Mutations in an antibody Fv against a bacterial MoaD/ThiS family protein

The target is a bacterial MoaD/ThiS family protein: MESKHMVRLELYGMARHLVGAGDMRVPVAPDATVGALLREAARLAPALVGVVLEADGTPIAPNYVLLDGRGTAALDDPVSDGDRPCLFVLASGG

The starting Fv, numbered sequentially along each chain, is: VH: QVQLKESGPGLVAPSQSLSITCTVSGFPLSSYPIHWVRQPPGKGLEWLGVIINPLQILYNSALMSRVSISKDNSKSQVFLKMKSLQTDDTAMYYCARLYVDLDKDSSGMDYWGQGTSVTVSS VL: QAVVTQESALTTSPGETVTLTCRSSTGAVTDSHGANWVQEKPDHLFTGLIGGTSVRLPGVPARFSGSLIGDKAALTITGAQTEDEAIYFCALLFDNLEVFGGGTKLTVL

Predicted starting complex, target first:
């Protein structure tokens, strides 16, 4: 049985609206990248696809990823247990 | 102290290219998106684009065929390049930092450079 | 294309409350437009005031507040000071395009 980690992905903007929650729990491998995290998020929440994420998990502008709440992240960056991944919006409000 | 400072050529001939460097200090460039904005003389602000990270860059669609934005996080520098300049590209050019407050679900351009003047003259 | 419209000029007095507005040609301004307010003082000194419609950026005096009023974004200065004389720009995000308004020249007499 392959071990998975539950990562809390915070959601902002349209992503929050489409999912109906401020976050989602995403099972990923221990060494998952941001791209792997988002690909699994797209599979678990199909409502995001075509609006916030491409089917492969690539963010659709103006959506992007932050780690640790203040730093922008690339898709090939690793996600660790201490990280706070956020699917954020360039001009978020409200 | 957070600072952004633009450095550019000042005077450029028509049809030539422009290179402006935004040098930042007081924060890690890798953690903040950087906007580019210009202000033609006596006019308002025009957004040129934003670099979120090296592979996620948004451009003003009216200008995107002529504008390129890049950065070097290790040098704390963001670069604006613009080709095929004409006299109506004369403006003050600014870089600005995007501040994110995740707890309040907001973002804004909090710190701006002093700008650099670019005149396109034949 | 979206056009963002602001009052061209407003006059107020020290201690008064003044409200600047920001309108979109495409319809009502909502939180999804992420309204930003930026102050320009002489010698091209730009400072961010408000992001995300209503959130003061760090270090911004409490007299500045942002809101939605009707179909517009609004910047309210409660108890205007003489140093608040400046040009105020709003910016709204439309899909992948930030669009600035024309700016409001605020005079404080």
């Amino acid at each position: 049985m392959e071990s998975k980690h539950m990562v809390r992905l915070e959601l902002y903007g349209m992503a929050r609206h489409l999912v109906g929650a401020g976050d989602m729990r995403v099972p990923v491998a221990p060494d998952a990248t941001v791209g792997a995290l988002l690909r699994e998020a797209a599979r678990l929440a199909p409502a995001l696809v075509g609006v916030v994420l491409e089917a492969d998990g690539t963010p659709i502008a103006p959506n992007y990823v932050l780690l640790d709440g203040r730093g922008t992240a690339a898709l090939d960056d690793p996600v660790s247990d201490g990280d706070r991944p956020c699917l954020f919006v360039l001009a978020s409000g409200g | 102290q957070v600072q952004l400072k633009e450095s550019g050529p000042g005077l450029v001939a028509p049809s030539q290219s422009l290179s402006i460097t935004c040098t930042v200090s007081g924060f890690p460039l890798s953690s903040y998106p950087i906007h580019w904005v210009r202000q033609p003389p006596g006019k308002g602000l025009e957004w040129l684009g934003v670099i979120i990270n090296p592979l996620q860059i948004l451009y003003n669609s009216a200008l995107m065929s002529r504008v390129s934005i890049s950065k070097d996080n290790s040098k704390s520098q963001v670069f604006l390049k613009m080709k095929s300049l004409q006299t109506d590209d004369t403006a003050m050019y600014y870089c600005a930092r995007l501040y994110v407050d995740l707890d309040k679900d907001s973002s804004g351009m909090d710190y701006w450079g002093q700008g650099t003047s670019v005149t396109v003259s034949s | 294309q979206a056009v963002v419209t602001q009052e061209s000029a407003l006059t107020t007095s020290p201690g008064e409350t003044v409200t600047l507005t920001c309108r979109s040609s495409t319809g009502a301004v909502t939180d999804s437009h992420g309204a930003n307010w930026v102050q320009e003082k002489p010698d091209h000194l730009f400072t961010g005031l408000i992001g995300g419609t209503s959130v003061r950026l760090p270090g911004v005096p409490a007299r500045f507040s942002g809101s939605l009023i009707g179909d517009k974004a609004a910047l309210t200065i409660t108890g205007a000071q003489t140093e608040d004389e400046a040009i105020y720009f709003c910016a709204l995000l439309f899909d992948n395009l930030e669009v600035f308004g024309g700016g409001t020249k605020l005079t404080v007499l």

All structures and outcomes described here are model predictions; none comes from an experiment.

Trial 1 is heavy S30D + S106Y. Heavy Ser30, in CDR-H1, hydrogen bonds through its backbone to target Thr72, and heavy Ser106, in CDR-H3, only grazes target Phe88 and Ser92. Predicted affinity decreases sharply, so the starting design remains the incumbent. Heavy Asp30 still bonds to target Thr72 and the heavy Tyr106 backbone bonds to target Ser92, but the salt bridge from heavy Asp103 to target Arg84 disappears. That loss may outweigh the new backbone bonds.

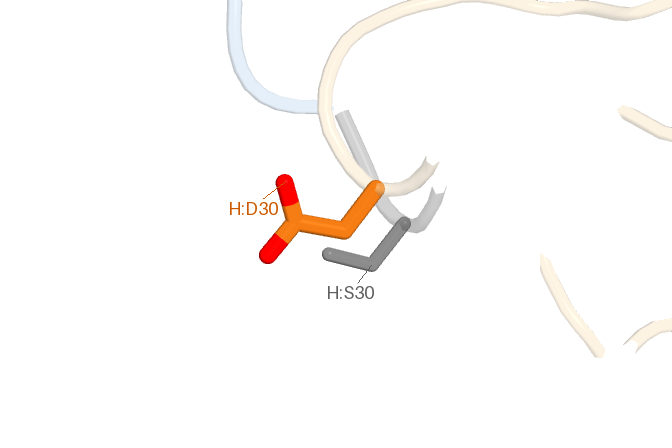
Heavy S30D, with the old side chain gray and the new one orange; target residues, blue in close-ups, are too distant to appear here. Each close-up shows one of several predicted models, with close polar atoms joined by dashes; only those that persist from model to model count as bonds in the text.

Trial 2 combines heavy S31N + Q56R with light H33N. The old residues all touch the target lightly: heavy Ser31 at Arg70, Gly71 and Thr72, heavy Gln56 at Pro59, Asn63 and Tyr64, and light His33 at Ala91. The variant ranks lower and is dropped. Heavy Asn31 bonds to the backbone of target Gly69 and Gly71, and heavy Arg56 to that of target Pro59 and Asn63. The salt bridge to target Arg84 is lost again, and the added hydrogen bonds apparently do not compensate.

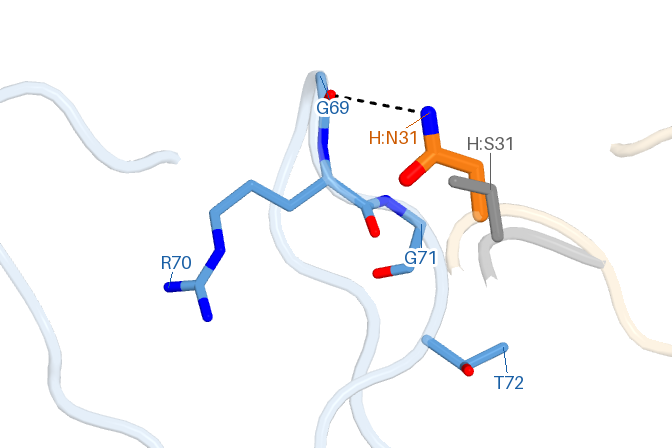
Heavy S31N beside target Gly69, Arg70, Gly71 and Thr72.

Trial 3 makes heavy S31K alone, replacing the serine that skims the target loop from Arg70 to Thr72. Predicted affinity is essentially unchanged, and the incumbent stays. The lysine lies against target Gly71 and forms a backbone-to-backbone bond with target Thr72, while heavy Asn53 loses its bond to target Ala73. The gains and the loss may roughly cancel.

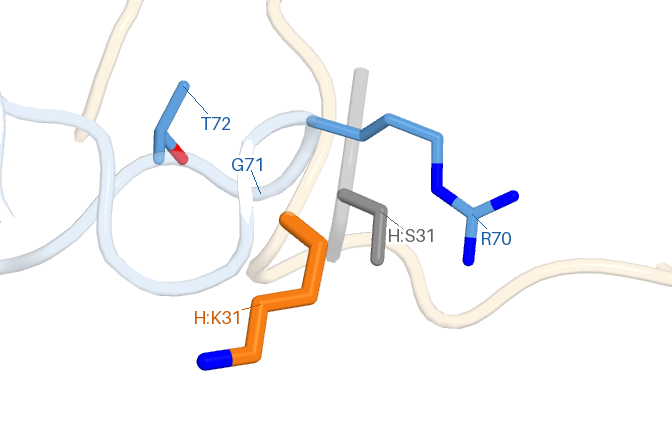
Heavy S31K beside target Arg70, Gly71 and Thr72.

Trial 4 pairs heavy S31N, at that same loop, with light L97Q + E98W in CDR-L3. Light Leu97 has no lasting target contact, and light Glu98 just reaches target Ala91. The modelled interface deteriorates, and the mutations are discarded. Light Trp98 rests on target Ala91 and heavy Asn31 on target Gly71, but heavy Val50 leaves target Leu90 and heavy Asn53 releases target Ala73. The bulky tryptophan may shift the heavy chain, though its effect is not isolated.

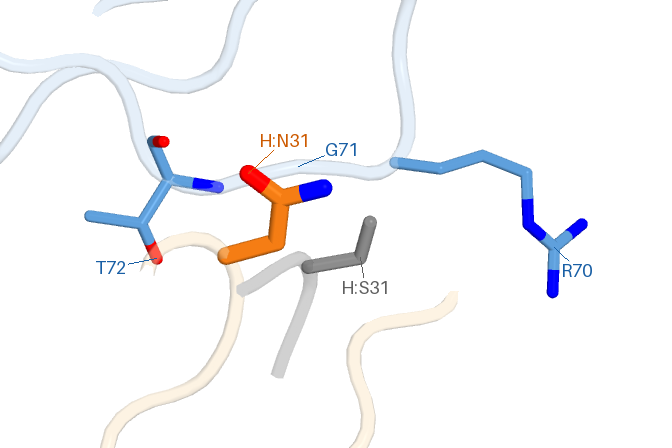
Heavy S31N with target Arg70, Gly71 and Thr72.

Trial 5 is heavy Q56R + L98F. Heavy Gln56, in CDR-H2, brushes target Pro59, Asn63 and Tyr64, and heavy Leu98, in CDR-H3, brushes target Tyr64 and Leu90. The pair ranks far lower than the incumbent and is dropped. The variant cannot be placed reliably on the target, so no contacts explain the result. Crowding by the larger side chains is one possibility.

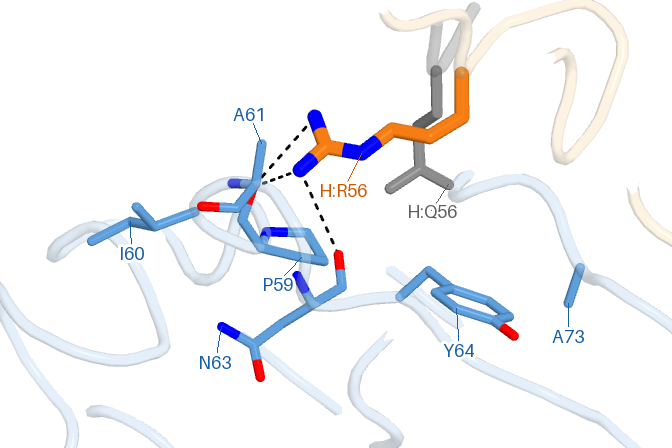
Heavy Q56R near target Pro59, Ala61, Asn63 and Tyr64.

Trial 6 introduces heavy Y32E + H35R + D103S. Heavy Tyr32 hydrogen bonds to target Arg70, heavy His35 makes no consistent contact, and heavy Asp103 pairs with target Arg84. These mutations are expected to hurt badly, and none is kept. The predicted binding mode becomes uncertain. Disturbing the partners of both target arginines is a plausible cause, as is placing a long, charged side chain at heavy position 35.

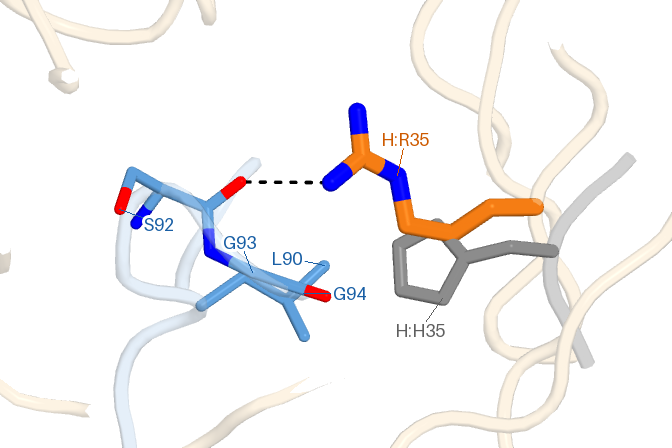
Heavy H35R with target Leu90, Ser92, Gly93 and Gly94.

Trial 7, heavy I52G, replaces a CDR-H2 isoleucine that sits against Tyr64 on a target strand. There is a large decrease in predicted affinity, so isoleucine stays. No dependable pose emerges. Glycine probably removes hydrophobic cover from the tyrosine ring and may also loosen the loop.

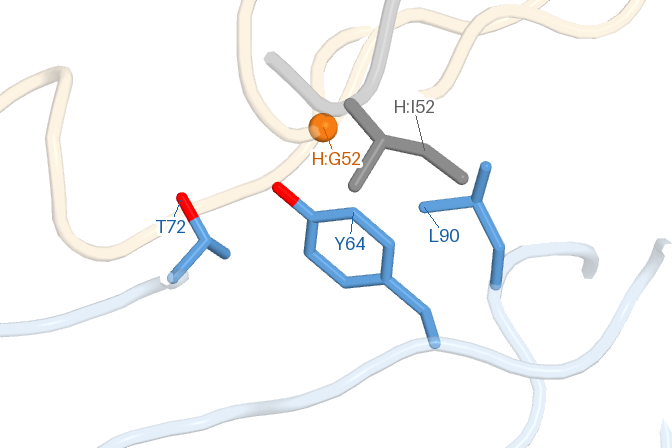
Heavy I52G with target Tyr64, Thr72 and Leu90.

Trial 8 is light G34Y, at a CDR-L1 glycine in marginal contact with target Ala91 and Ser92. It ranks far lower, and the incumbent stands. The complex has no trustworthy geometry to inspect, but an aromatic ring may not fit where the target's C-terminal tail passes.

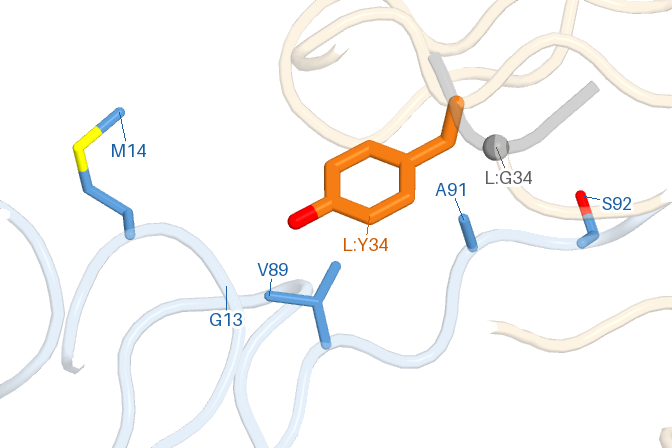
Light G34Y with target Gly13, Met14, Val89, Ala91 and Ser92.

Trial 9 makes heavy S31E + P33I + L102T. Heavy Ser31 skims the loop around target Gly71, heavy Pro33 lies on target Tyr64 and Thr72, and heavy Leu102 nestles among target Tyr12, Leu66, Gly69, Cys86 and Phe88. Predicted affinity increases, and this variant becomes the incumbent. Heavy Glu31 leans on target Arg70, and heavy Ile33 keeps the proline's contacts while adding target Leu90. Heavy Thr102 retains target Cys86 and Phe88 and bonds through its backbone to target Tyr12. Broader hydrophobic packing and the new polar contact may both contribute, but this trial cannot separate them.

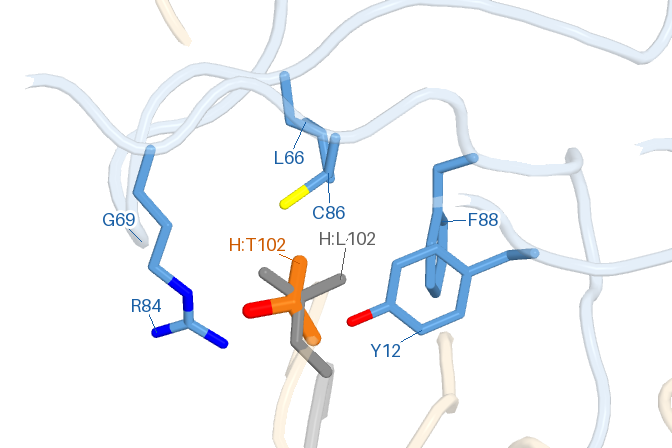
Heavy L102T among target Tyr12, Leu66, Gly69, Arg84, Cys86 and Phe88.

Trial 10 is heavy K104G, at a CDR-H3 lysine that scarcely meets target Gly94. The variant ranks far below the new incumbent, so lysine is retained. Its placement is unresolved, and so faint a contact does not explain the drop. Glycine may make CDR-H3 too flexible to hold the neighbouring residues in position.

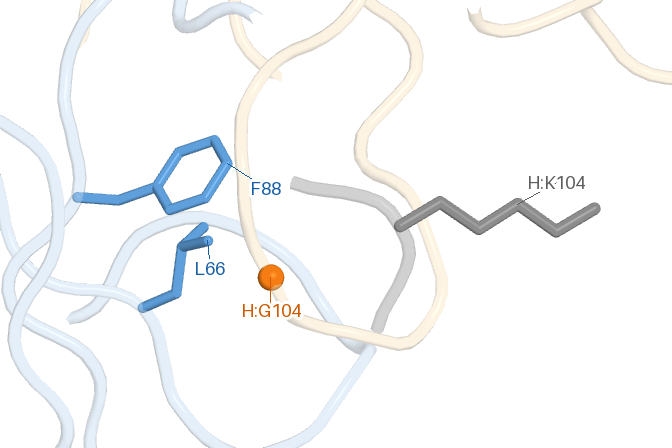
Heavy K104G laid onto the incumbent's pose, with target Leu66 and Phe88.

Trial 11, heavy E31K, reverses the charge of the residue leaning on target Arg70. The modelled interface improves, and the mutation is carried forward. Heavy Lys31 lies on target Gly71 and bonds through its backbone to target Thr72. Heavy Asp101 gains a salt bridge with target Arg70, and heavy Thr102 a bond to the target Gly69 backbone, although light-chain contacts with target Ala61 and Pro62 are among those lost. Removing glutamate may free the arginine for its new partner. Since lysine only matches serine in trial 3, the benefit may owe more to losing glutamate than to gaining lysine.

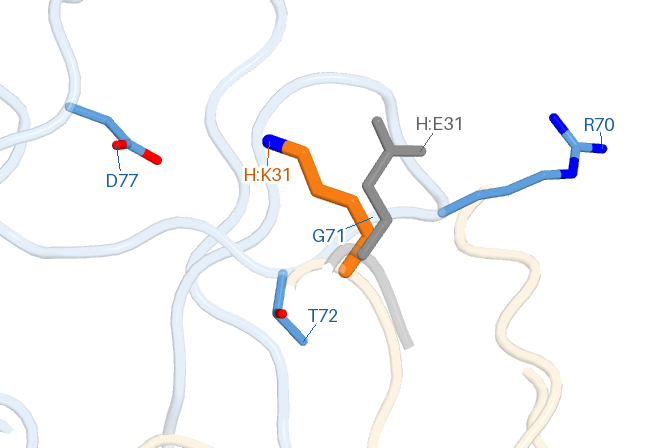
Heavy E31K with target Arg70, Gly71, Thr72 and Asp77.

Trial 12 is the reversion heavy T102L. The threonine hydrogen bonds with target Tyr12, Gly69 and Arg84 and also touches target Cys86 and Phe88. Predicted affinity decreases, so threonine stays. Leucine fits against much the same pocket, plus target Leu66, but makes none of those hydrogen bonds. This isolated comparison suggests that the pocket's polar rim rewards a small hydroxyl-bearing side chain over extra hydrophobic bulk.

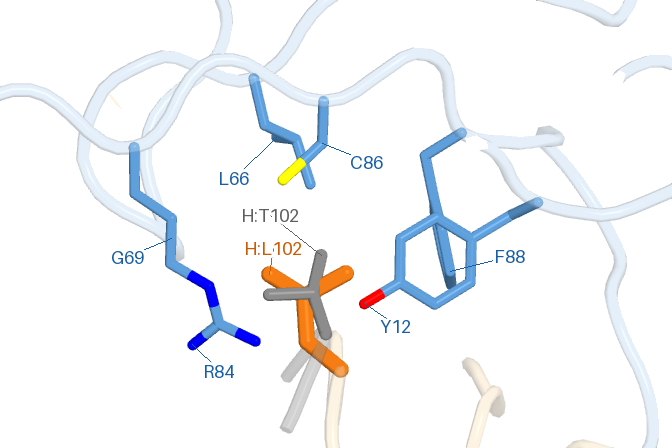
Heavy T102L among target Tyr12, Leu66, Gly69, Arg84, Cys86 and Phe88.

Trial 13 combines heavy I52V + V100A + S107I. Heavy Ile52 contacts target Tyr64, heavy Val100 covers target Leu66 and Phe88, and heavy Ser107 bonds to the target Leu90 backbone. The set is expected to hurt severely and is discarded. Without a reliable pose the cause is uncertain, but trimming hydrophobic side chains while removing a bonding hydroxyl could undermine several anchors at once.

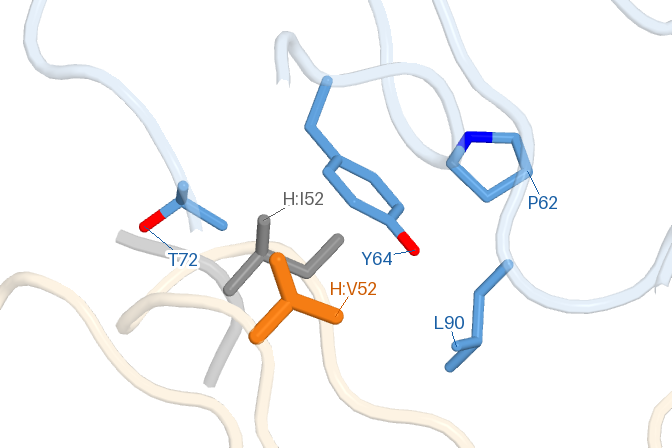
Heavy I52V with target Pro62, Tyr64, Thr72 and Leu90.

Trial 14 makes heavy S106R, where the serine lightly touches target Phe88 and Ser92. It ranks lower, leaving the incumbent in place. The arginine finds no stable partner, although heavy Ile52 gains contact with target Leu90. The contacts do not explain the decrease. Together with the tyrosine in trial 1, it hints that this loop position prefers a small residue.

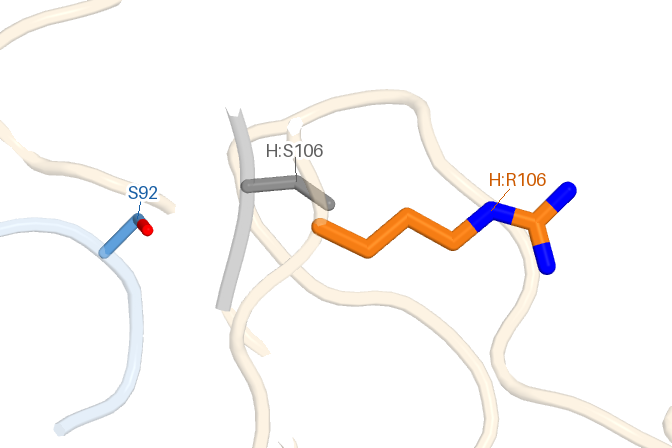
Heavy S106R near target Ser92.

Trial 15 pairs heavy L55I with light L93F. Heavy Leu55, in CDR-H2, has no persistent target contact, and light Leu93, in CDR-L3, rests on target Ala91. Predicted affinity increases, and both mutations are kept. Light Phe93 spans target Pro62, Leu90 and Ala91, while heavy Ile55 still makes no lasting contact. Heavy Thr102 also reaches target Leu66, and light Asp31 gains a backbone bond with target Gly93. The ring's wider nonpolar coverage is a plausible reason, though neither mutation is tested alone.

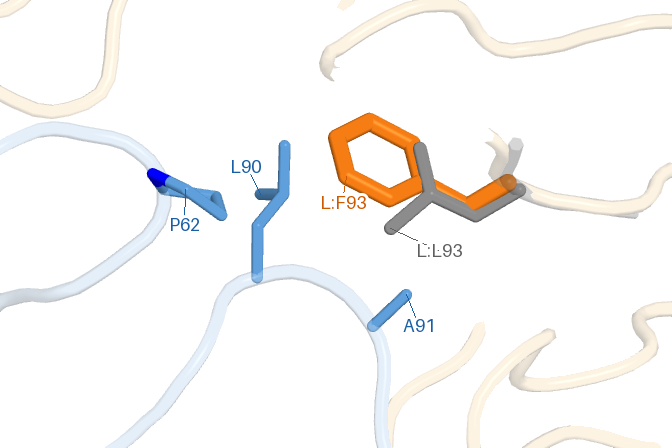
Light L93F with target Pro62, Leu90 and Ala91.

The best design carries heavy S31K + P33I + L55I + L102T and light L93F. It ranks far higher than the start, and its interface is predicted with confidence.

Its sequence is: VH: QVQLKESGPGLVAPSQSLSITCTVSGFPLSKYIIHWVRQPPGKGLEWLGVIINPIQILYNSALMSRVSISKDNSKSQVFLKMKSLQTDDTAMYYCARLYVDTDKDSSGMDYWGQGTSVTVSS VL: QAVVTQESALTTSPGETVTLTCRSSTGAVTDSHGANWVQEKPDHLFTGLIGGTSVRLPGVPARFSGSLIGDKAALTITGAQTEDEAIYFCALFFDNLEVFGGGTKLTVL

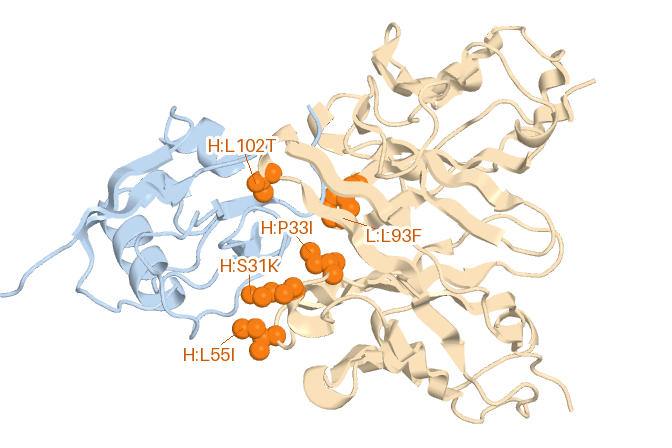
The whole final complex, with the target pale blue, the binder pale orange and side chains that differ from the start as orange spheres.

The predictions favor a binder that covers the target's hydrophobic surface and satisfies the polar groups around it. That means branched aliphatic residues at heavy 33 and 52 against target Tyr64 and Leu90, and valine at heavy 100 against target Leu66 and Phe88. An aromatic ring at light 93 appears to suit target Pro62, Leu90 and Ala91. At heavy 102, threonine is preferred to leucine, probably because it both packs and hydrogen bonds. Aspartates at heavy 101 and 103 pair with target Arg70 and Arg84, heavy Ser107 bonds to the target Leu90 backbone, and the CDR-H1 backbone holds target Thr72, with lysine preferred to glutamate at heavy 31.

The predictions disfavor glycine at heavy 52 or 104, bulky residues at light 34 or heavy 106, and combinations that trim the hydrophobic anchors or break the salt bridge to target Arg84. They also argue against assuming that a position with little target contact is free to change.